Student: The target is the Paenibacillus response regulator RegX3, of the OmpR family: MDILSTKPIILDNHCYIDIDQSILMKNGLPFSLSRLELRLLQRLAYNLDETVPLLSIYKFMWLSEENIDLHLLYVYINRVRKKIEDHPRKPRFIISVRGTGYMLRSYSSEKS

The starting minibinder is: SEVMELAKVLSDAFDVDMAMAYGVLLEYKDEKQFKKAVKKLAEEYGKDFDEMYEVALKKRKEQ

Folding the sequences together gives this model.
């Protein structure tokens, strides 16, 4: 996925993210995404279905390389999971890869 | 922070997602809610509640 692309991020047949509108469409219903929530998803979607290191996610969200505070990243992971996951405590879209970072998984046959 | 350090201890000892552990542990307001939070975390990950709770209490005493 081209970083300059504004094509929707397709997660499955019932769930996608409209980047231009900052909206999650889930089961036909729109949910707004904050700026930081959208940036989190954009960074993960740039490497969809691949693990993204914690620091890379953090730097993209806050555009900072100093005084890293990972608790903010975990707060936003939980906020986004509450919006996109059917069961936030059993996530299938935002997956933790222990020791490395997080991955955004897509379950659509039309992945780019 | 003390919640972040506790989450890390539980994550390392029981192979629990850091964001999940942090999020669950961040929201408790008293000891009753804390115990429920650890129980919920143990159940979600198929871990022994008594063992996890003992580790959690030990770490809190150190803080």
């Amino acid at each position: 996925m081209d970083i300059l692309s504004t094509k929707p991020i397709i997660l499955d047949n019932h769930c996608y993210i409209d980047i231009d509108q900052s909206i999650l469409m889930k089961n036909g219903l729109p949910f707004s995404l904050s700026r930081l929530e959208l940036r989190l998803l954009q960074r993960l979607a740039y490497n969809l279905d691949e693990t993204v290191p914690l620091l890379s996610i953090y730097k993209f969200m806050w555009l900072s390389e100093e005084n890293i505070d990972l608790h903010l990243l975990y707060v936003y992971i939980n906020r986004v999971r509450k919006k996109i996951e059917d069961h936030p405590r059993k996530p299938r879209f935002i997956i933790s890869v222990r020791g490395t970072g997080y991955m955004l998984r897509s379950y659509s046959s039309e992945k780019s | 922070s003390e919640v972040m350090e506790l989450a890390k201890v539980l994550s390392d000892a029981f192979d629990v997602d850091m964001a999940m552990a942090y999020g669950v542990l961040l929201e408790y307001k008293d000891e009753k809610q804390f115990k429920k939070a650890v129980k919920k975390l143990a159940e979600e990950y198929g871990k022994d509640f008594d063992e996890m709770y003992e580790v959690a209490l030990k770490k809190r005493k150190e803080q």

All structures and binding outcomes here are predictions, with no experimental measurements behind them.

In the computational model, does the binder change Y22H tighten or loosen the complex?

Tutor: It tightens the modelled complex. The starting binder has no reliable placement, whereas H22, in its second helix, rests against target H71 and Y74. The smaller, polar ring may fit there better. This variant becomes the reference, the best design so far, on which new changes are made.

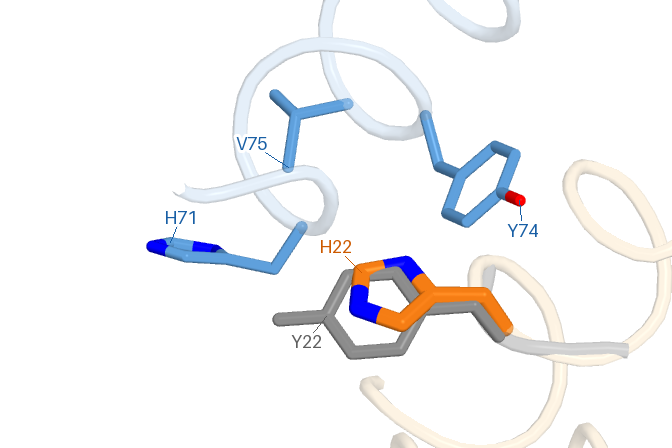
Y22H beside target H71, Y74 and V75, with the old side chain gray, the new one orange and target residues blue. Dashes in these pictures mark polar contacts in a single prediction; only those that persist from model to model count as bonds in the text.

Student: Is the binder worse than the reference after D12S and E27V?

Tutor: Yes, it is predicted to bind far worse. In the reference, binder D12 in the first helix forms a salt bridge with target R98, while E27 in the second only grazes target R89. The variant has no dependable pose. Losing the bridge is a plausible cause, though the changes are not separated.

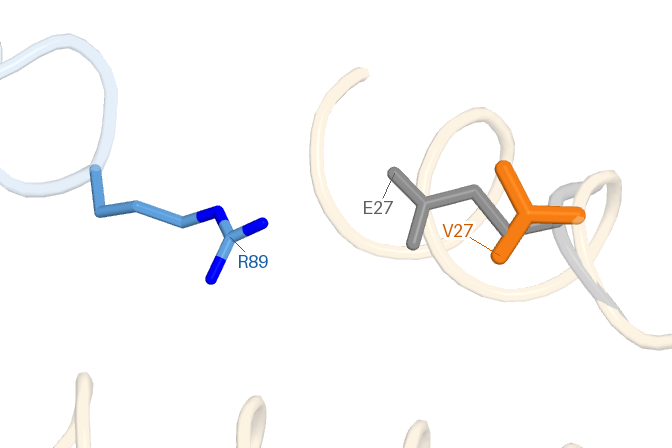
E27V near target R89, with the variant laid onto the reference pose.

Student: Do M4T and H22F reduce binding?

Tutor: Yes, they reduce predicted binding. Binder M4, in the first helix, lies against target L70, H71 and Y74, sharing the last two with binder H22. With both replaced, the placement becomes uncertain. Threonine has less reach and phenylalanine lacks histidine's polar nitrogens, so either could be responsible.

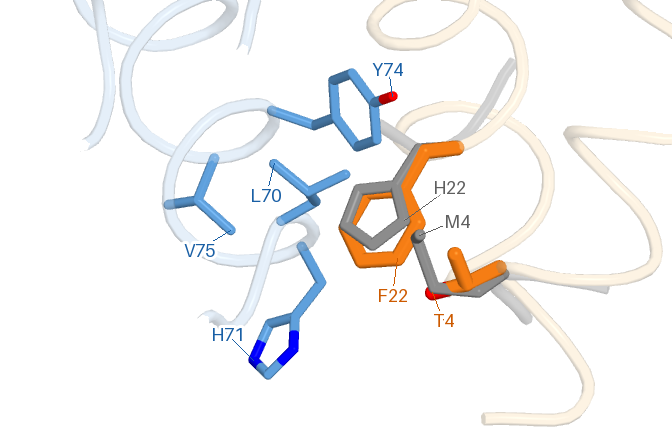
H22F and M4T beside target L70, H71, Y74 and V75.

Student: What about D12I with E27H? Worth it?

Tutor: Probably not; binding is predicted to fall sharply. No convincing complex emerges. Isoleucine cannot replace the charge pairing with target R98, and histidine removes an acid near target R89, so the binder may be less suited to both arginines.

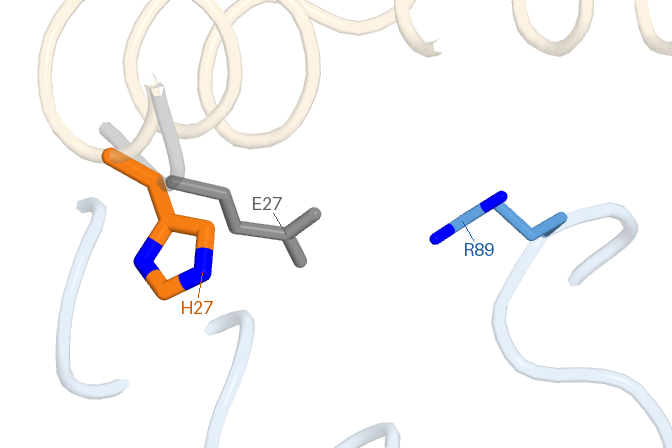
E27H near target R89, with the variant overlaid on the reference pose.

Student: Is the variant with M4H and D12Q worse at binding than the reference?

Tutor: Yes, far worse in the prediction, and its position on the target is unresolved. Histidine puts a polar ring where methionine meets target L70, H71 and Y74, and glutamine offers target R98 no negative charge. Suspicion of losing binder D12 grows, but it again has company.

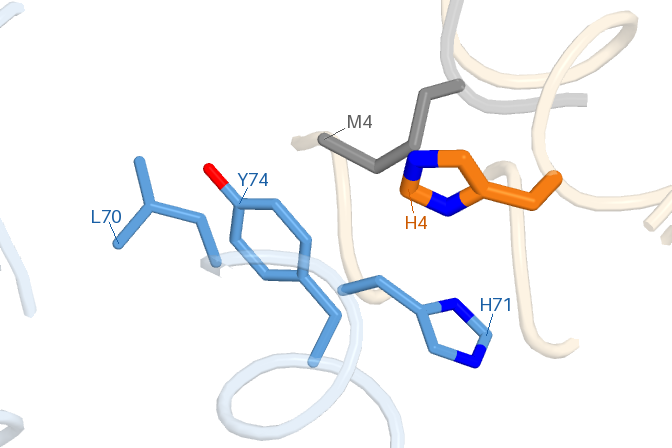
M4H beside target L70, H71 and Y74.

Student: Any binding penalty from M18I and A19L?

Tutor: Yes, a large predicted penalty. Both original residues, in the binder's second helix, touch target Y74. A19 also meets target I77, and its backbone hydrogen-bonds to target N78 and Y102. The variant cannot be placed reliably. Leucine may be too bulky for such a close approach, although branched isoleucine could also disturb the fit.

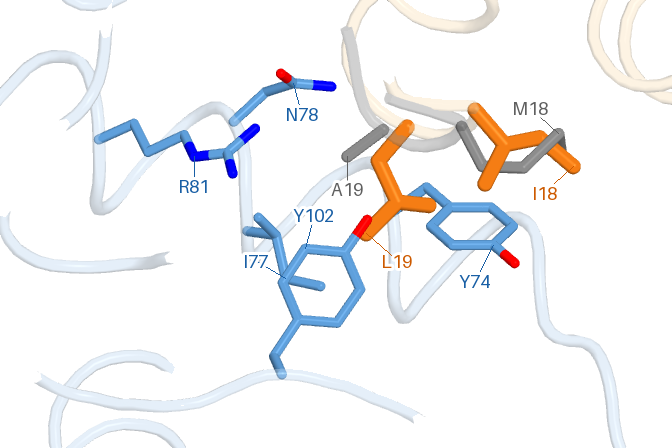
A19L and M18I laid onto the reference pose, with target Y74, I77, N78, R81 and Y102.

Student: In the model, do M4L and M20I tighten or loosen the complex?

Tutor: They tighten the predicted complex. Binder L4 keeps methionine's contact with target Y74 but drops L70 and H71. I20, in the second helix, leans on target R89 as M20 does. Less flexible hydrophobic side chains may help, but the contacts do not explain the gain. Both changes enter the reference.

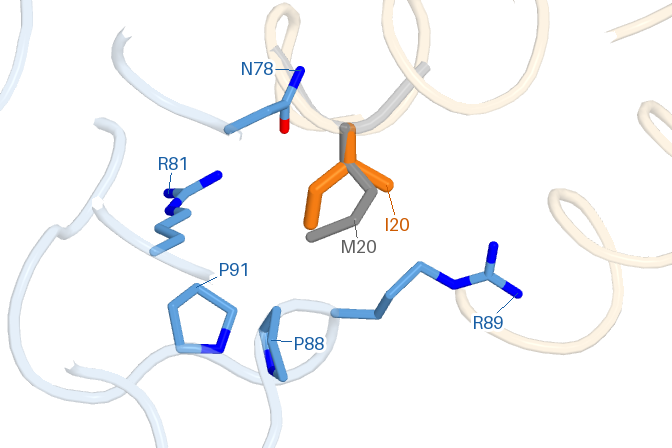
M20I among target N78, R81, P88, R89 and P91.

Student: Is this a worse binder after V3I?

Tutor: No, it is expected to bind about the same. Neither side chain at this first-helix position keeps in contact with the target, so the extra carbon probably has little to do. The reference keeps V3.

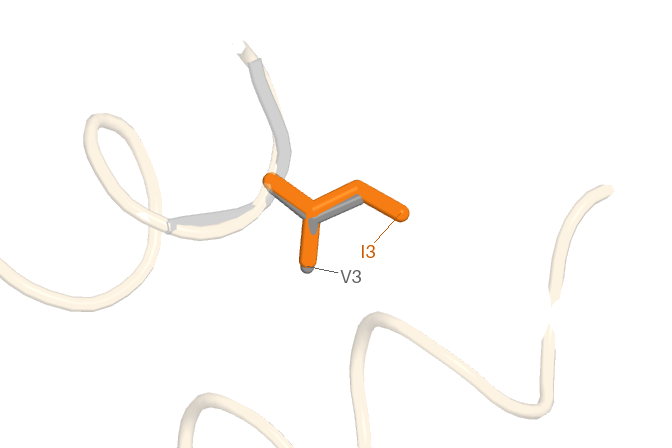
V3I, with no target residue close enough to draw.

Student: Does going back with H22Y reduce binding?

Tutor: Yes, it reduces computed binding. Tyrosine still sits against target H71 and Y74, but histidine's hydrogen bond to H71 disappears, as does binder L26's contact with H71. This suggests that the site rewards a well-placed polar atom as well as a ring. H22 stays.

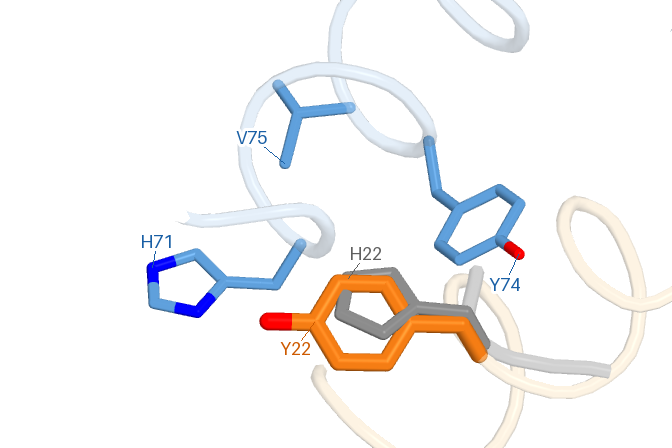
H22Y beside target H71, Y74 and V75.

Student: Would S11A with I20E be worthwhile?

Tutor: Probably not; a steep fall in binding is predicted. Binder S11, in the first helix, makes backbone and side-chain hydrogen bonds with target R98, and I20 rests on target R89. The variant has no trustworthy pose. Alanine lacks the hydroxyl, and glutamate, despite its complementary charge, may serve poorly where the arginine meets a nonpolar surface. Either could contribute.

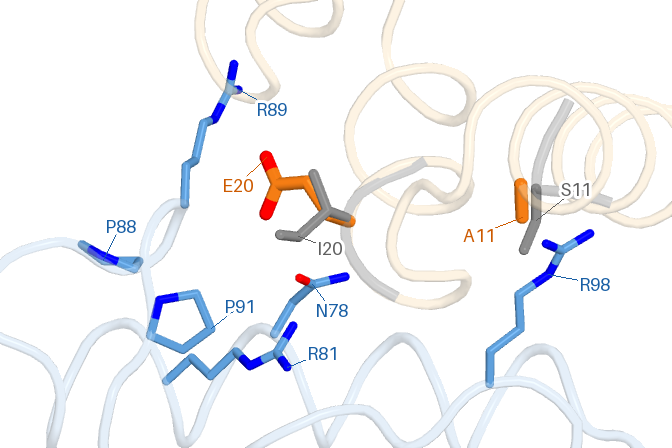
I20E and S11A with target N78, R81, P88, R89, P91 and R98.

Student: Is the variant with S11T and I20V worse than the reference?

Tutor: Yes, its predicted binding is worse. V20 still reaches target R89, but T11 only brushes target R98, without serine's hydrogen bonds. Binder D17 also loses contact with target S96. Threonine's added methyl may misalign its hydroxyl, though the shorter valine could share the blame.

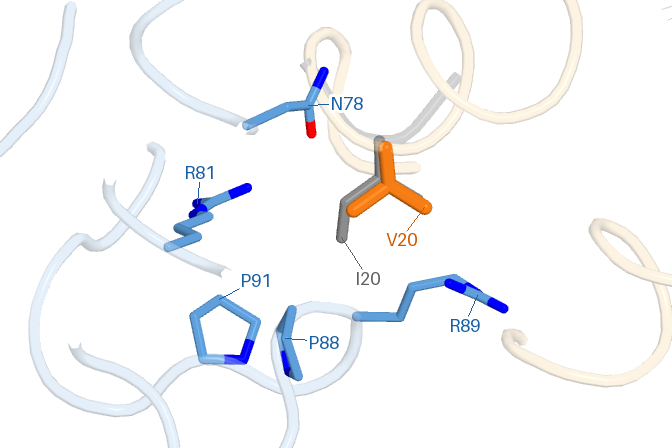
I20V among target N78, R81, P88, R89 and P91.

Student: Any penalty from D12K?

Tutor: Yes, a heavy one in the model. The salt bridge with target R98 gives way to a glancing contact, and neighbouring binder S11 loses its hydrogen bonds to that arginine. Lysine presumably repels it. This single change shows that position 12 matters, though reversing a charge may be harsher than removing it.

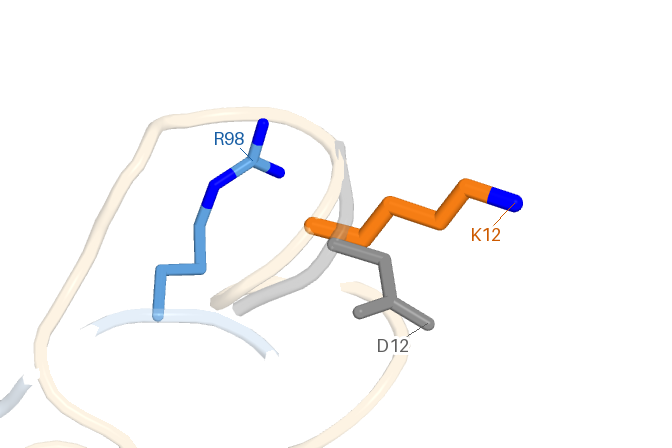
D12K beside target R98.

Student: Do K40Q and E44D tighten or loosen the modelled complex?

Tutor: They are predicted to tighten it. Both lie in the binder's third helix. K40 holds a positive charge near target R89, whereas neutral Q40 settles against it. D44 keeps the packing and salt bridge that E44 makes with R89. Relief of repulsion is a reasonable inference, but neither change appears alone. The reference takes both.

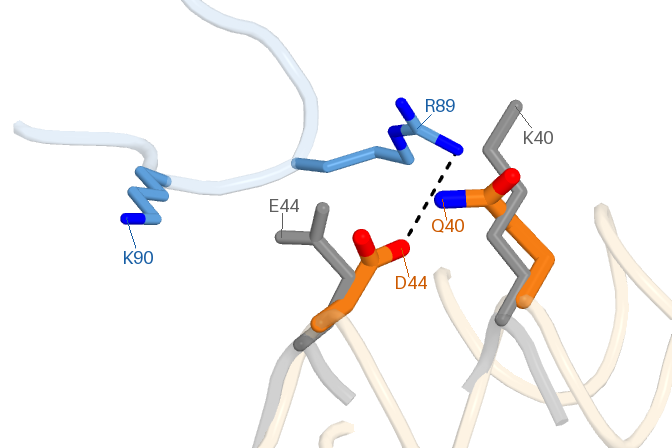
E44D and K40Q beside target R89 and K90.

Student: With those in place, is the binder worse after H22Y?

Tutor: Yes, it is again predicted to bind worse. Contact with target H71 and Y74 survives, but the hydrogen bond to H71 does not. The same loss in a second background strengthens the case for that bond, and H22 remains.

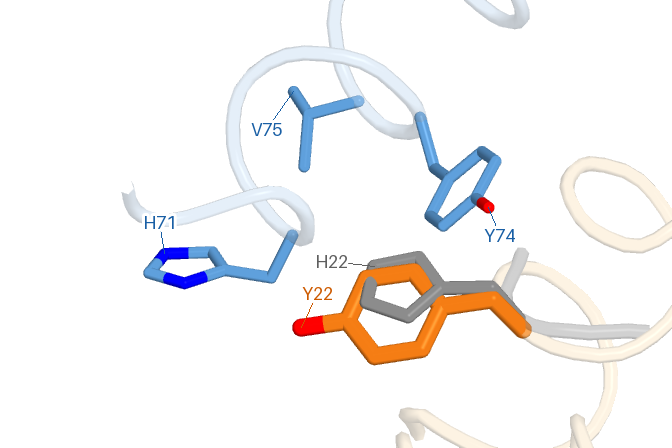
H22Y with target H71, Y74 and V75.

Student: Does V55K reduce binding?

Tutor: No, it increases predicted binding. Neither residue, in the binder's fourth helix, has a lasting target contact. Elsewhere, binder V16 gains a backbone hydrogen bond to target R98. Binder Y45 now lies against target R89 and hydrogen-bonds to its backbone, while binder Q40 loses touch with it. The effect seems indirect, and its mechanism is unclear. K55 joins the reference.

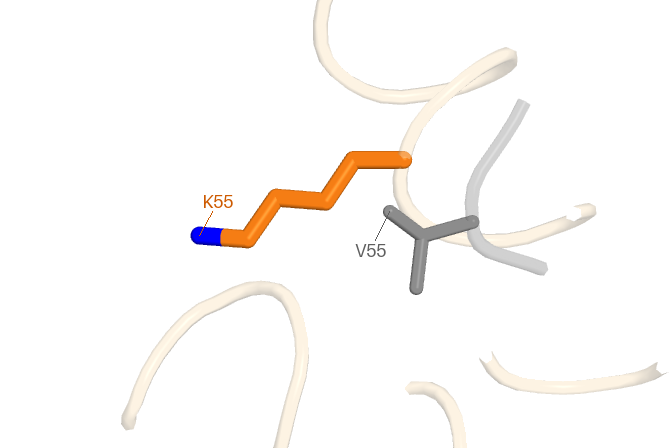
V55K, with the old binder laid onto the new pose and no target residue close enough to draw.

Student: Is Y45D worth making?

Tutor: Probably not; binding is expected to drop a long way. Y45, in the binder's third helix, provides packing and a hydrogen bond at target R89, while D45 makes no sustained target contact. Aspartate is probably too short to do either job, however attractive an acid near arginine sounds. Y45 stays.

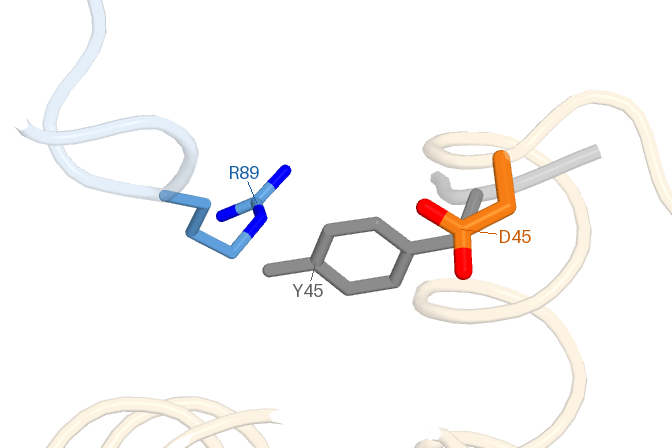
Y45D beside target R89.

Student: Which design comes out best overall?

Tutor: The one carrying M4L, M20I, Y22H, K40Q, E44D and V55K. It is predicted to bind far better than the start, with a confidently modelled interface. Its sequence is: SEVLELAKVLSDAFDVDMAIAHGVLLEYKDEKQFKKAVKQLAEDYGKDFDEMYEKALKKRKEQ

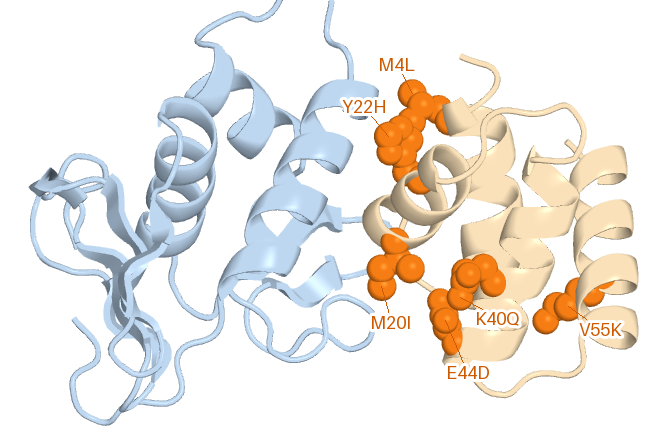
The whole final complex, with the target pale blue, the binder pale orange and side chains that differ from the start as orange spheres.

Student: What does this target want from a binder?

Tutor: The predictions favor well-placed acids and hydrogen-bonding groups facing its arginines. Target R98 pairs with binder D12 and D15, and hydrogen-bonds with S11 and the backbone of V16. Target R89 takes salt bridges from binder E27 and D44, along with packing from hydrophobic I20 and aromatic Y45. Binder D17 bridges to target R81 and hydrogen-bonds to Y102, though no variant changes D15, V16 or D17.

Around target H71 and Y74, the model favors nonpolar binder L4 and M18, a histidine at 22 that can hydrogen-bond, and probably a small residue at 19, whose backbone meets target N78 and Y102.

The predictions argue against lysine at binder position 12, tyrosine at 22 and aspartate at 45. Less directly, since the evidence comes from paired changes, they discourage neutralizing D12, replacing S11, enlarging A19 or leaving a positive charge at 40 beside target R89.